The target is the archaeal ribonuclease VapC: MHCLGANALIDYLEGEPKIATFLEETDRRPLFASTIALHEVFVGAARLRGRSGVADARSDLDWVEPLELSPGGAAEAAVIDAELRDAGTPIGAMDTIIAGTVRDAGATLVTADGHFDAVRDLDVRRYR

The starting binder is an antibody Fv: VH: EVQLVESGGGLVQPGGSLKLSCAASGFPFLPSKMNWVRQAPGKGLEWVARILDKFKKYDTYYADSVKDRFTISRDDSKNTAYLQMNNLKTEDTAVYYCARFNFWIDGPTFYWGQGTLVTVSS VL: QTVVTQEPSLTVSPGGTVTLTCGSSTGAITTDDSANWVQQKPGQAPRGLIGSTSHRVSGTPARFSGSLLGGKAALTLSGVQPEDEAEYYCLLIGRSYAVFGGGTKLTVL

In silico complex, binder last:
Amino acid sequence: MHCLGANALIDYLEGEPKIATFLEETDRRPLFASTIALHEVFVGAARLRGRSGVADARSDLDWVEPLELSPGGAAEAAVIDAELRDAGTPIGAMDTIIAGTVRDAGATLVTADGHFDAVRDLDVRRYR
Amino acid sequence: EVQLVESGGGLVQPGGSLKLSCAASGFPFLPSKMNWVRQAPGKGLEWVARILDKFKKYDTYYADSVKDRFTISRDDSKNTAYLQMNNLKTEDTAVYYCARFNFWIDGPTFYWGQGTLVTVSS
Amino acid sequence: QTVVTQEPSLTVSPGGTVTLTCGSSTGAITTDDSANWVQQKPGQAPRGLIGSTSHRVSGTPARFSGSLLGGKAALTLSGVQPEDEAEYYCLLIGRSYAVFGGGTKLTVL
Repeated sequence: MHCLGANALIDYLEGEPKIATFLEETDRRPLFASTIALHEVFVGAARLRGRSGVADARSDLDWVEPLELSPGGAAEAAVIDAELRDAGTPIGAMDTIIAGTVRDAGATLVTADGHFDAVRDLDVRRYR
Repeated sequence: EVQLVESGGGLVQPGGSLKLSCAASGFPFLPSKMNWVRQAPGKGLEWVARILDKFKKYDTYYADSVKDRFTISRDDSKNTAYLQMNNLKTEDTAVYYCARFNFWIDGPTFYWGQGTLVTVSS
Repeated sequence: QTVVTQEPSLTVSPGGTVTLTCGSSTGAITTDDSANWVQQKPGQAPRGLIGSTSHRVSGTPARFSGSLLGGKAALTLSGVQPEDEAEYYCLLIGRSYAVFGGGTKLTVL
């Protein structure tokens, strides 16, 4: 189970070649994304073109299955936050929620962001 | 360097058929949405067709003027888009451009080819 | 069907300022629309200038700016150069359609 991070989704929408290669080569379907990662994408789309921007982003990403924040994912995010504070390697609050959602689901996070490597017991696939 | 190279234009009689090709390089073709745009002699630009990427199931859209006569397609293994034109009419005479428009997040990009001439004449 | 309306022609002196407009038959153009500007010089392929109302395509000179003006999309050229003599197309584009305006022929005298 692969879960696309926010930068993977943004890179797809912008036509970045390394995410395109990853998507062509992976045979795992469906591909997922945390609703928090989708929110980050939608913030950018809304700033550019308002409601029409968000509608287009939703349509362009309709092949991605949402992975919603559950009480289990929220609890897991809280545990991750505590673990990272103890290790002296904190990450942003939204990234902690994404990591918690993905770890609770037992999924692999697909990302270009190296700071997720600090999260224990999280499978991370770096496409770039 | 981004390149879009159209080919397959030429002279054809009314009612005939022609298939245009657009070879792409210098940008990721797989996630791209591809367009055909035409320009009749001395006239303005007219959008013709669009094809979405593999992840959008290659969905297609057409201008009313060409619907049911033209078919856009693509071959991702060759980085190439196609326009199959059937039942051609004299009003289809134009330079046909391949184009990629992207309006996402970090600003717009517009890629255009140099065009290929289609002449429909008896 | 949507009709996109532009001035057929405009004239400006070198160094001058000119504004091209783009109206839609379906109503006022807003930031929710994808209003874009394309330049074409004689014998050349089209070239994108402005997308999403006001965002310059990479390589577009700073003298070109896009905006909304009274329910229309607008392209403003400030400090016009002789090489800006061209035809300018407004393009409204959505997921399932695209509509070009008739084009404005800009003459620099």

The site is mostly helical, mixing hydrophobic residues such as I10, L13 and L48 with acidic ones such as E14, D56 and D60. HC and LC mark the binder's heavy and light chains, each numbered sequentially; unprefixed residues belong to the target. Every structure and binding effect here is computed, not measured. Each mutant is built on, and compared with, the best design so far: the incumbent.

## Mutant 1

HC P28L replaces a CDR-H1 proline whose contacts are unknown, because the starting design cannot be placed reliably on the target. What is the predicted binding outcome?

Result: A reduction. The mutant cannot be placed either, so no contact explains the loss. The start remains the incumbent.

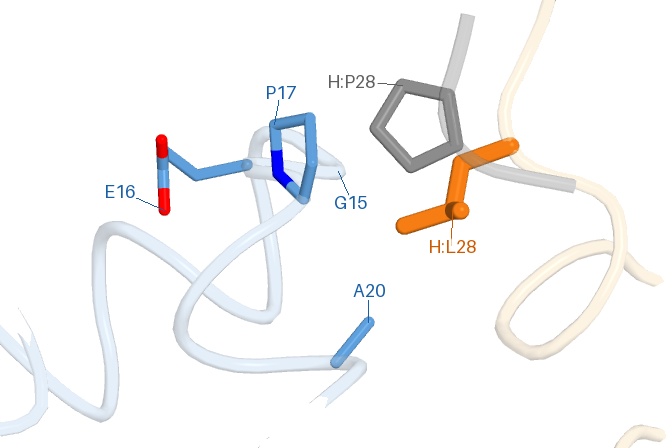
HC P28L near G15, E16 and P17, with the old side chain gray, the new one orange and target residues blue. Throughout, dashed lines are the polar contacts of just the one model drawn; the description keeps to bonds found in a majority of the models.

## Mutant 2

HC P28W comes with HC F55S in CDR-H2, again with no known contacts to lose. Would the pair hurt the modelled grip?

Result: Yes, it would weaken it. The binding position stays uncertain, and neither swap can be singled out. Both are dropped.

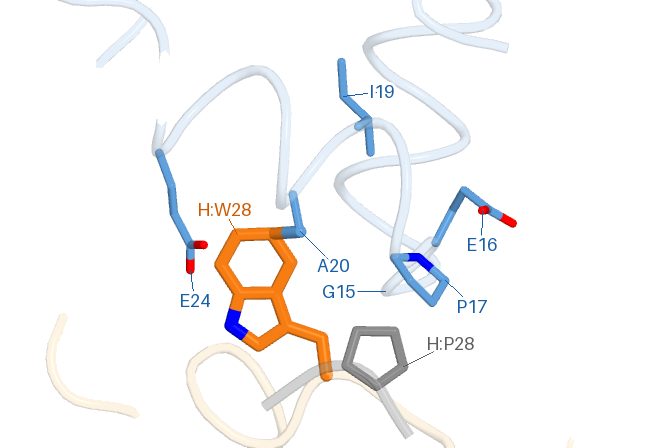
HC P28W near E16, P17, I19 and A20.

## Mutant 3

HC I105Y puts an aromatic ring in CDR-H3, replacing an isoleucine with no established partners. Is predicted binding lower or higher?

Result: Higher. The binder now settles on the site. HC Y105 lies against I10, E14 and G44, hydrogen-bonds to the V41 backbone, and bonds to E14 through its own backbone. The ring probably anchors the loop between helices. This becomes the incumbent.

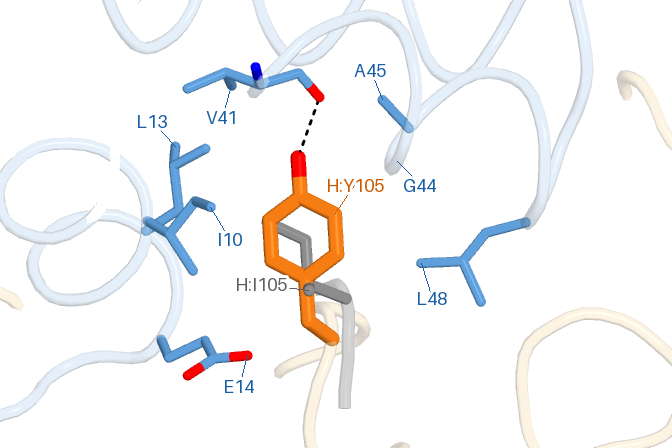
HC I105Y among I10, E14, V41 and G44.

## Mutant 4

HC Y105A removes that ring, while HC D53F replaces a CDR-H2 aspartate that touches and hydrogen-bonds to Y12. What happens to computed binding?

Result: A large reduction. The complex is no longer well defined. Losing the ring, the hydrogen bond or both could be responsible. The incumbent stays.

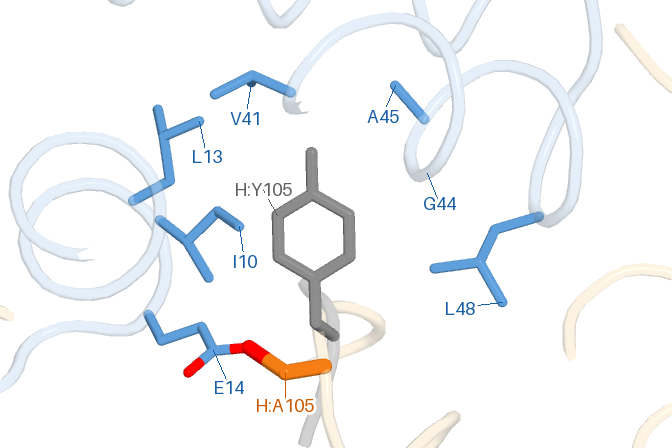
HC Y105A among I10, E14, V41 and G44.

## Mutant 5

HC F55Y adds a hydroxyl to a ring resting on L23 and W63. LC S34T enlarges a CDR-L1 residue that grazes R49. Would these swaps hurt predicted binding?

Result: Yes, severely. No reliable placement survives to show why. The hydroxyl may suit its hydrophobic neighbours poorly, or threonine may crowd its loop. Neither is kept.

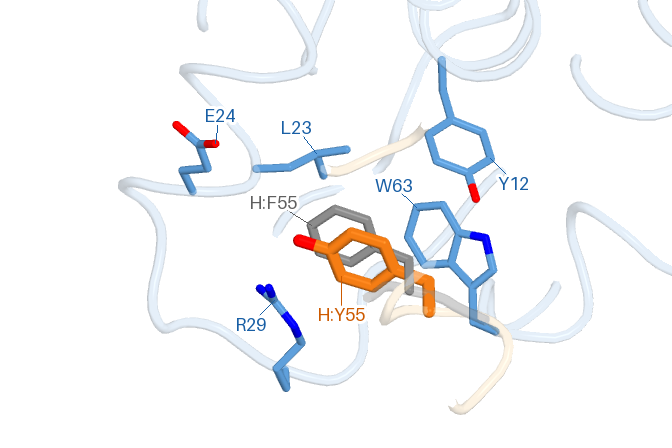
HC F55Y beside L23 and W63.

## Mutant 6

HC W104Y replaces a tryptophan that contacts L13, E14, D56 and A57 and hydrogen-bonds to the L13 backbone. HC D106K reverses a negative charge lying against E14. Is modelled binding lower or higher?

Result: Higher. HC Y104 touches L13 and A57 and hydrogen-bonds to D60 and the backbones of D56 and A57. HC K106 keeps a backbone bond to E14, and LC R95 gains a salt bridge with D56. Relief of repulsion near E14 is a plausible cause, though this pair alone cannot show it. Both swaps carry forward.

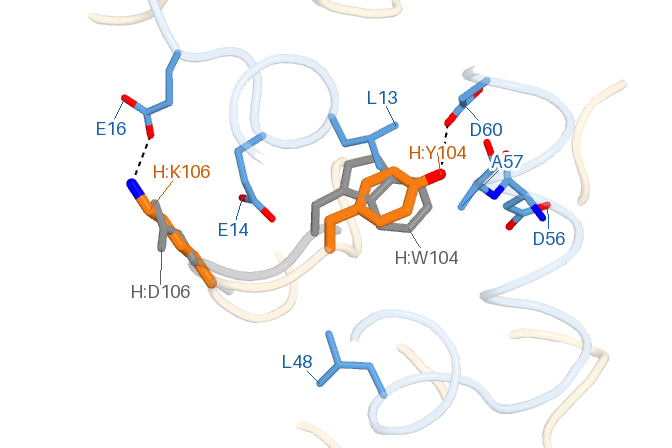
HC W104Y and HC D106K near L13, E14, D56 and D60.

## Mutant 7

HC R100H changes a CDR-H3 residue that just reaches E14 and G15; LC H55V changes a CDR-L2 residue resting on L48. What is the expected effect on binding?

Result: No meaningful shift. HC H100 has no lasting contact, LC V55 only brushes L48, and the LC R95 salt bridge disappears. These contacts seem to matter little. The incumbent stands.

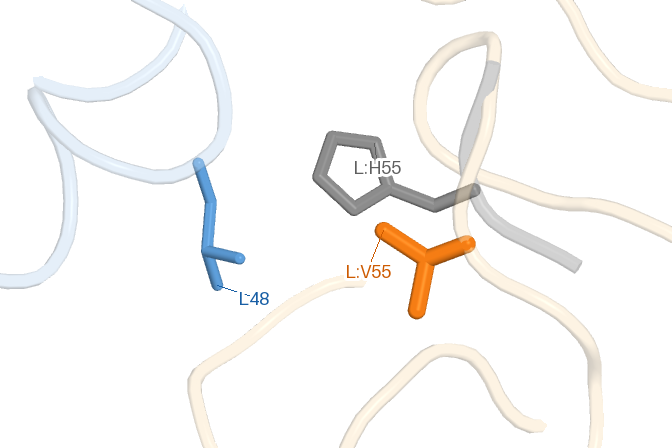
LC H55V beside L48.

## Mutant 8

HC F55V removes the ring on L23 and W63. LC R95Q neutralizes the CDR-L3 arginine that pairs with D56 and touches S59. Would the computed grip suffer?

Result: Yes, it would weaken. HC V55 touches Y12, L23 and W63, LC Q95 hydrogen-bonds to S59, and HC K54 reaches E24. However, the salt bridge goes, HC P31 leaves Y12, and HC N102 loses its bond to the L13 backbone. The interface may have shifted unfavorably. Both swaps are dropped.

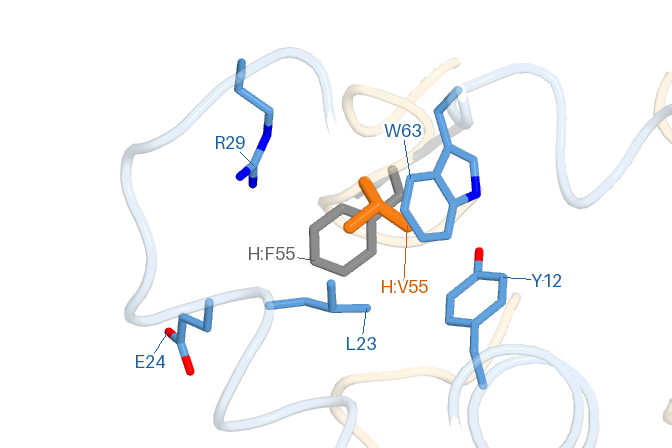
HC F55V near Y12, L23 and W63.

## Mutant 9

HC Y105F removes the hydroxyl bonded to the V41 backbone, while LC R95T shortens the residue on D56 and S59. Is predicted binding lower or higher?

Result: Neither; essentially the same. HC F105 adds contacts with L13 and A45, and LC T95 only skims D56 and S59. Either both swaps are harmless or their effects cancel. The incumbent is unchanged.

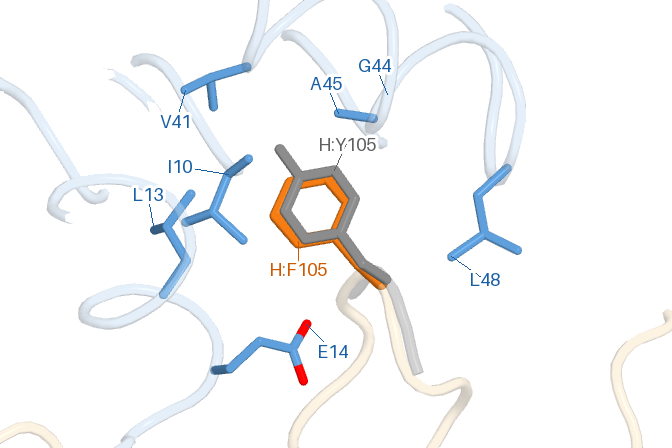
HC Y105F among I10, L13, V41 and A45.

## Mutant 10

HC Y104W restores tryptophan in place of the tyrosine bonded to D56, A57 and D60. What is the modelled binding outcome?

Result: No meaningful shift. Tryptophan lies against L13, E14, D56 and A57, apparently making up for the lost bonds, while L48 trades contact with LC H55 for HC Y105. This points to HC D106K as the main gain in mutant 6. The tyrosine stays.

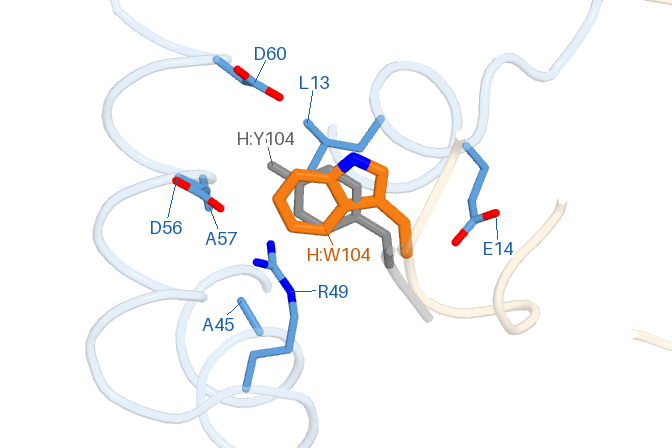
HC Y104W near L13, E14, D56 and A57.

## Mutant 11

LC D32R reverses the charge of a CDR-L1 residue whose backbone hydrogen-bonds to S52. Would it hurt predicted binding?

Result: Yes, it would weaken it. LC R32 rests on R51, and both the S52 bond and the LC R95 salt bridge vanish. A positive charge probably fits poorly near R49 and R51. The swap is discarded.

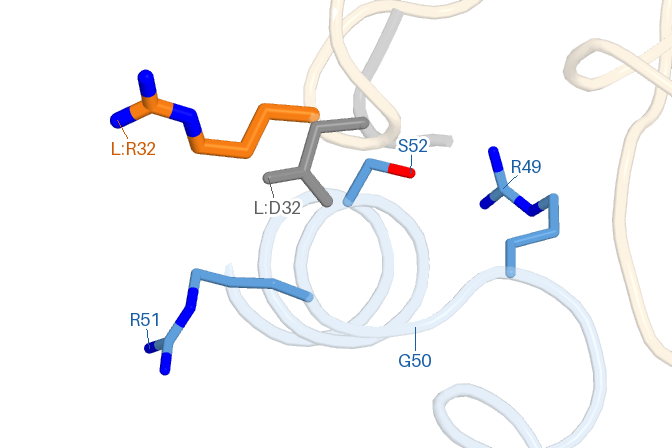
LC D32R beside R49, G50, R51 and S52.

## Mutant 12

HC Y104N puts a small amide in place of the ring that covers L13 and A57 and bonds to D60. Is computed binding lower or higher?

Result: Lower. HC N104 touches E14 and makes a backbone bond to R49, but tyrosine's contacts are gone. So are the HC Y105 backbone bond to E14 and the LC R95 salt bridge. Since tryptophan is tolerated, aromatic bulk likely matters here. The incumbent stays.

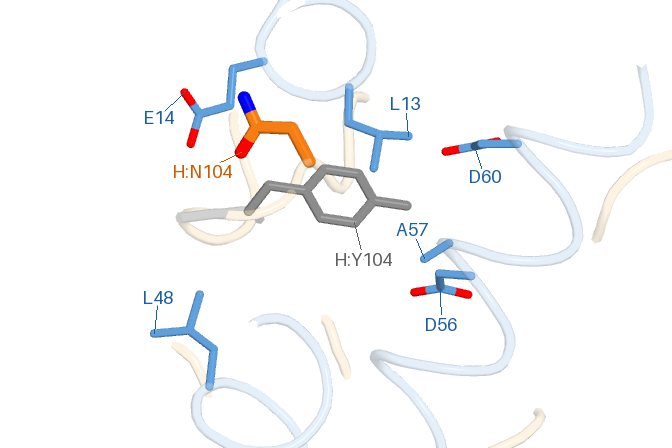
HC Y104N near L13, E14, A57 and D60.

## Mutant 13

HC Y105F again gives up the bond to V41, now alongside LC D32E, which lengthens the acidic residue at S52. What is the predicted effect on binding?

Result: An improvement. LC E32 lies along G50, R51 and S52, hydrogen-bonds to S52 and makes a backbone bond to R49. HC F105 adds L13 and A45, and HC Y104 settles against D60. Glutamate's longer reach may help, though the swaps are not separated here. Both join the incumbent.

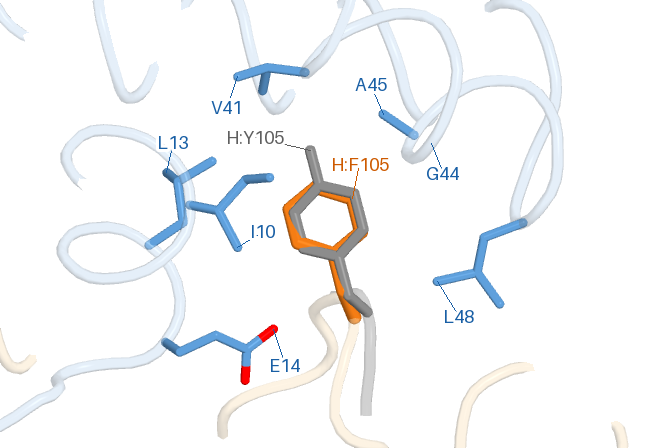
HC Y105F among I10, L13, G44 and A45.

## Mutant 14

HC P31I replaces a CDR-H1 proline on Y12 and A20; LC T31N changes a residue at the fringe of L48 and R49. Would the modelled grip suffer?

Result: No, it would improve greatly. HC I31 adds G15 to proline's contacts, while LC N31 remains peripheral. HC P28 now meets E16, HC F103 meets L48, and HC K106 forms a salt bridge with E16. Replacing proline may let the loops seat more closely, but neither swap is tested alone. Both are kept.

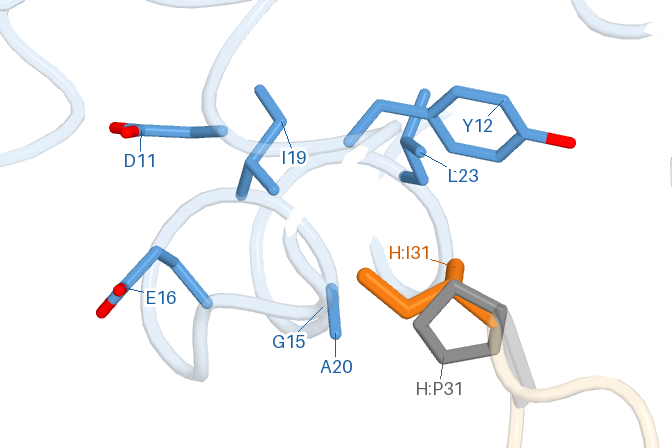
HC P31I near Y12, G15, E16 and A20.

## Mutant 15

HC F105Y returns a hydroxyl to the ring touching I10, L13, E14, V41, G44 and A45. Is expected binding lower or higher?

Result: Neither; essentially the same. Tyrosine regains the V41 backbone bond but loses L13 and A45, apparently an even trade, and LC S52 reaches L48. This suggests that LC D32E drives the gain in mutant 13. Phenylalanine stays.

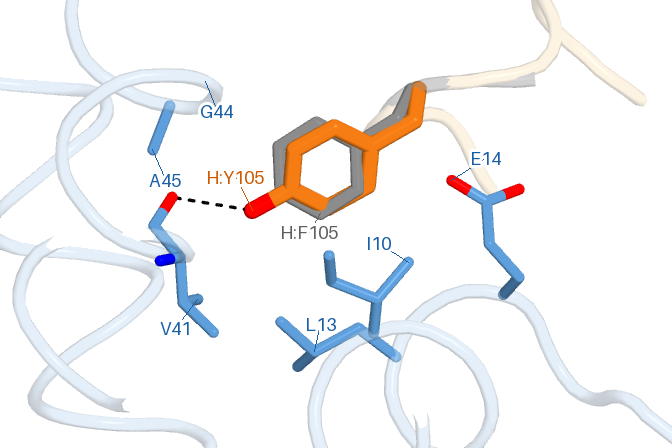
HC F105Y among I10, E14, V41 and G44.

## Mutant 16

HC F105Y alters the same ring, now with HC K106R. The lysine forms salt bridges with D11 and E16, touches E14 and sits near R128. What is the predicted binding outcome?

Result: No meaningful shift. Tyrosine behaves as before. HC R106 loses E16 but keeps D11 and E14, still close to the like-charged R128. Either positive side chain seems to serve, and the incumbent stands.

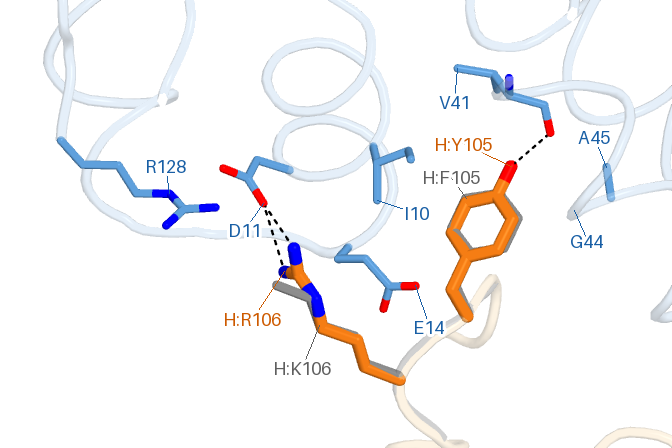
HC F105Y and HC K106R near D11, E14, V41 and R128.

## What VapC wants from a binder

The best design overall is mutant 14: VH: EVQLVESGGGLVQPGGSLKLSCAASGFPFLISKMNWVRQAPGKGLEWVARILDKFKKYDTYYADSVKDRFTISRDDSKNTAYLQMNNLKTEDTAVYYCARFNFYFKGPTFYWGQGTLVTVSS VL: QTVVTQEPSLTVSPGGTVTLTCGSSTGAITNEDSANWVQQKPGQAPRGLIGSTSHRVSGTPARFSGSLLGGKAALTLSGVQPEDEAEYYCLLIGRSYAVFGGGTKLTVL

It carries HC P31I, HC W104Y, HC I105F, HC D106K, LC T31N and LC D32E. It is predicted to bind far better than the start, with a confidently modelled interface.

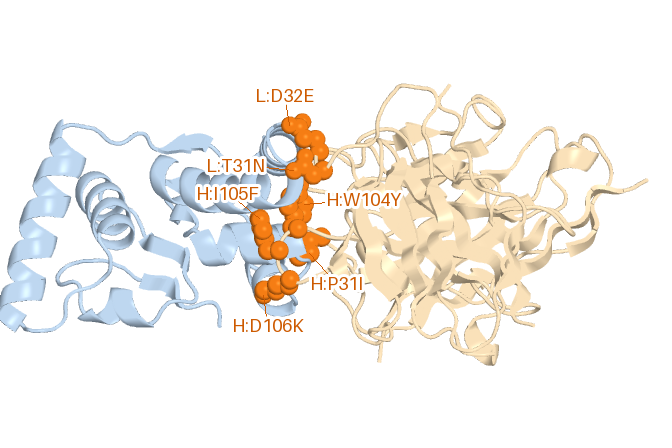
The final complex, with the target pale blue, the binder pale orange and side chains that differ from the start as orange spheres.

The predictions favor an interface centred on CDR-H3. They call for phenylalanine or tyrosine at HC 105 against I10 and G44, tyrosine or tryptophan at HC 104 over L13 and A57, and lysine or arginine at HC 106 beside acidic D11 and E14.

Around that core, they favor glutamate at LC 32 along R49 to S52, and isoleucine at HC 31 on Y12 and A20, tested only together with LC N31. Keeping HC D53 on Y12 and HC F55 on L23 and W63 looks prudent, though that evidence also comes from paired swaps. HC 100, LC 55 and LC 95 appear more forgiving.

The predictions argue against nonaromatic residues at HC 104 or HC 105, an acid at HC 106, arginine at LC 32 and, at least in the starting design, a bulky hydrophobic replacement for HC P28.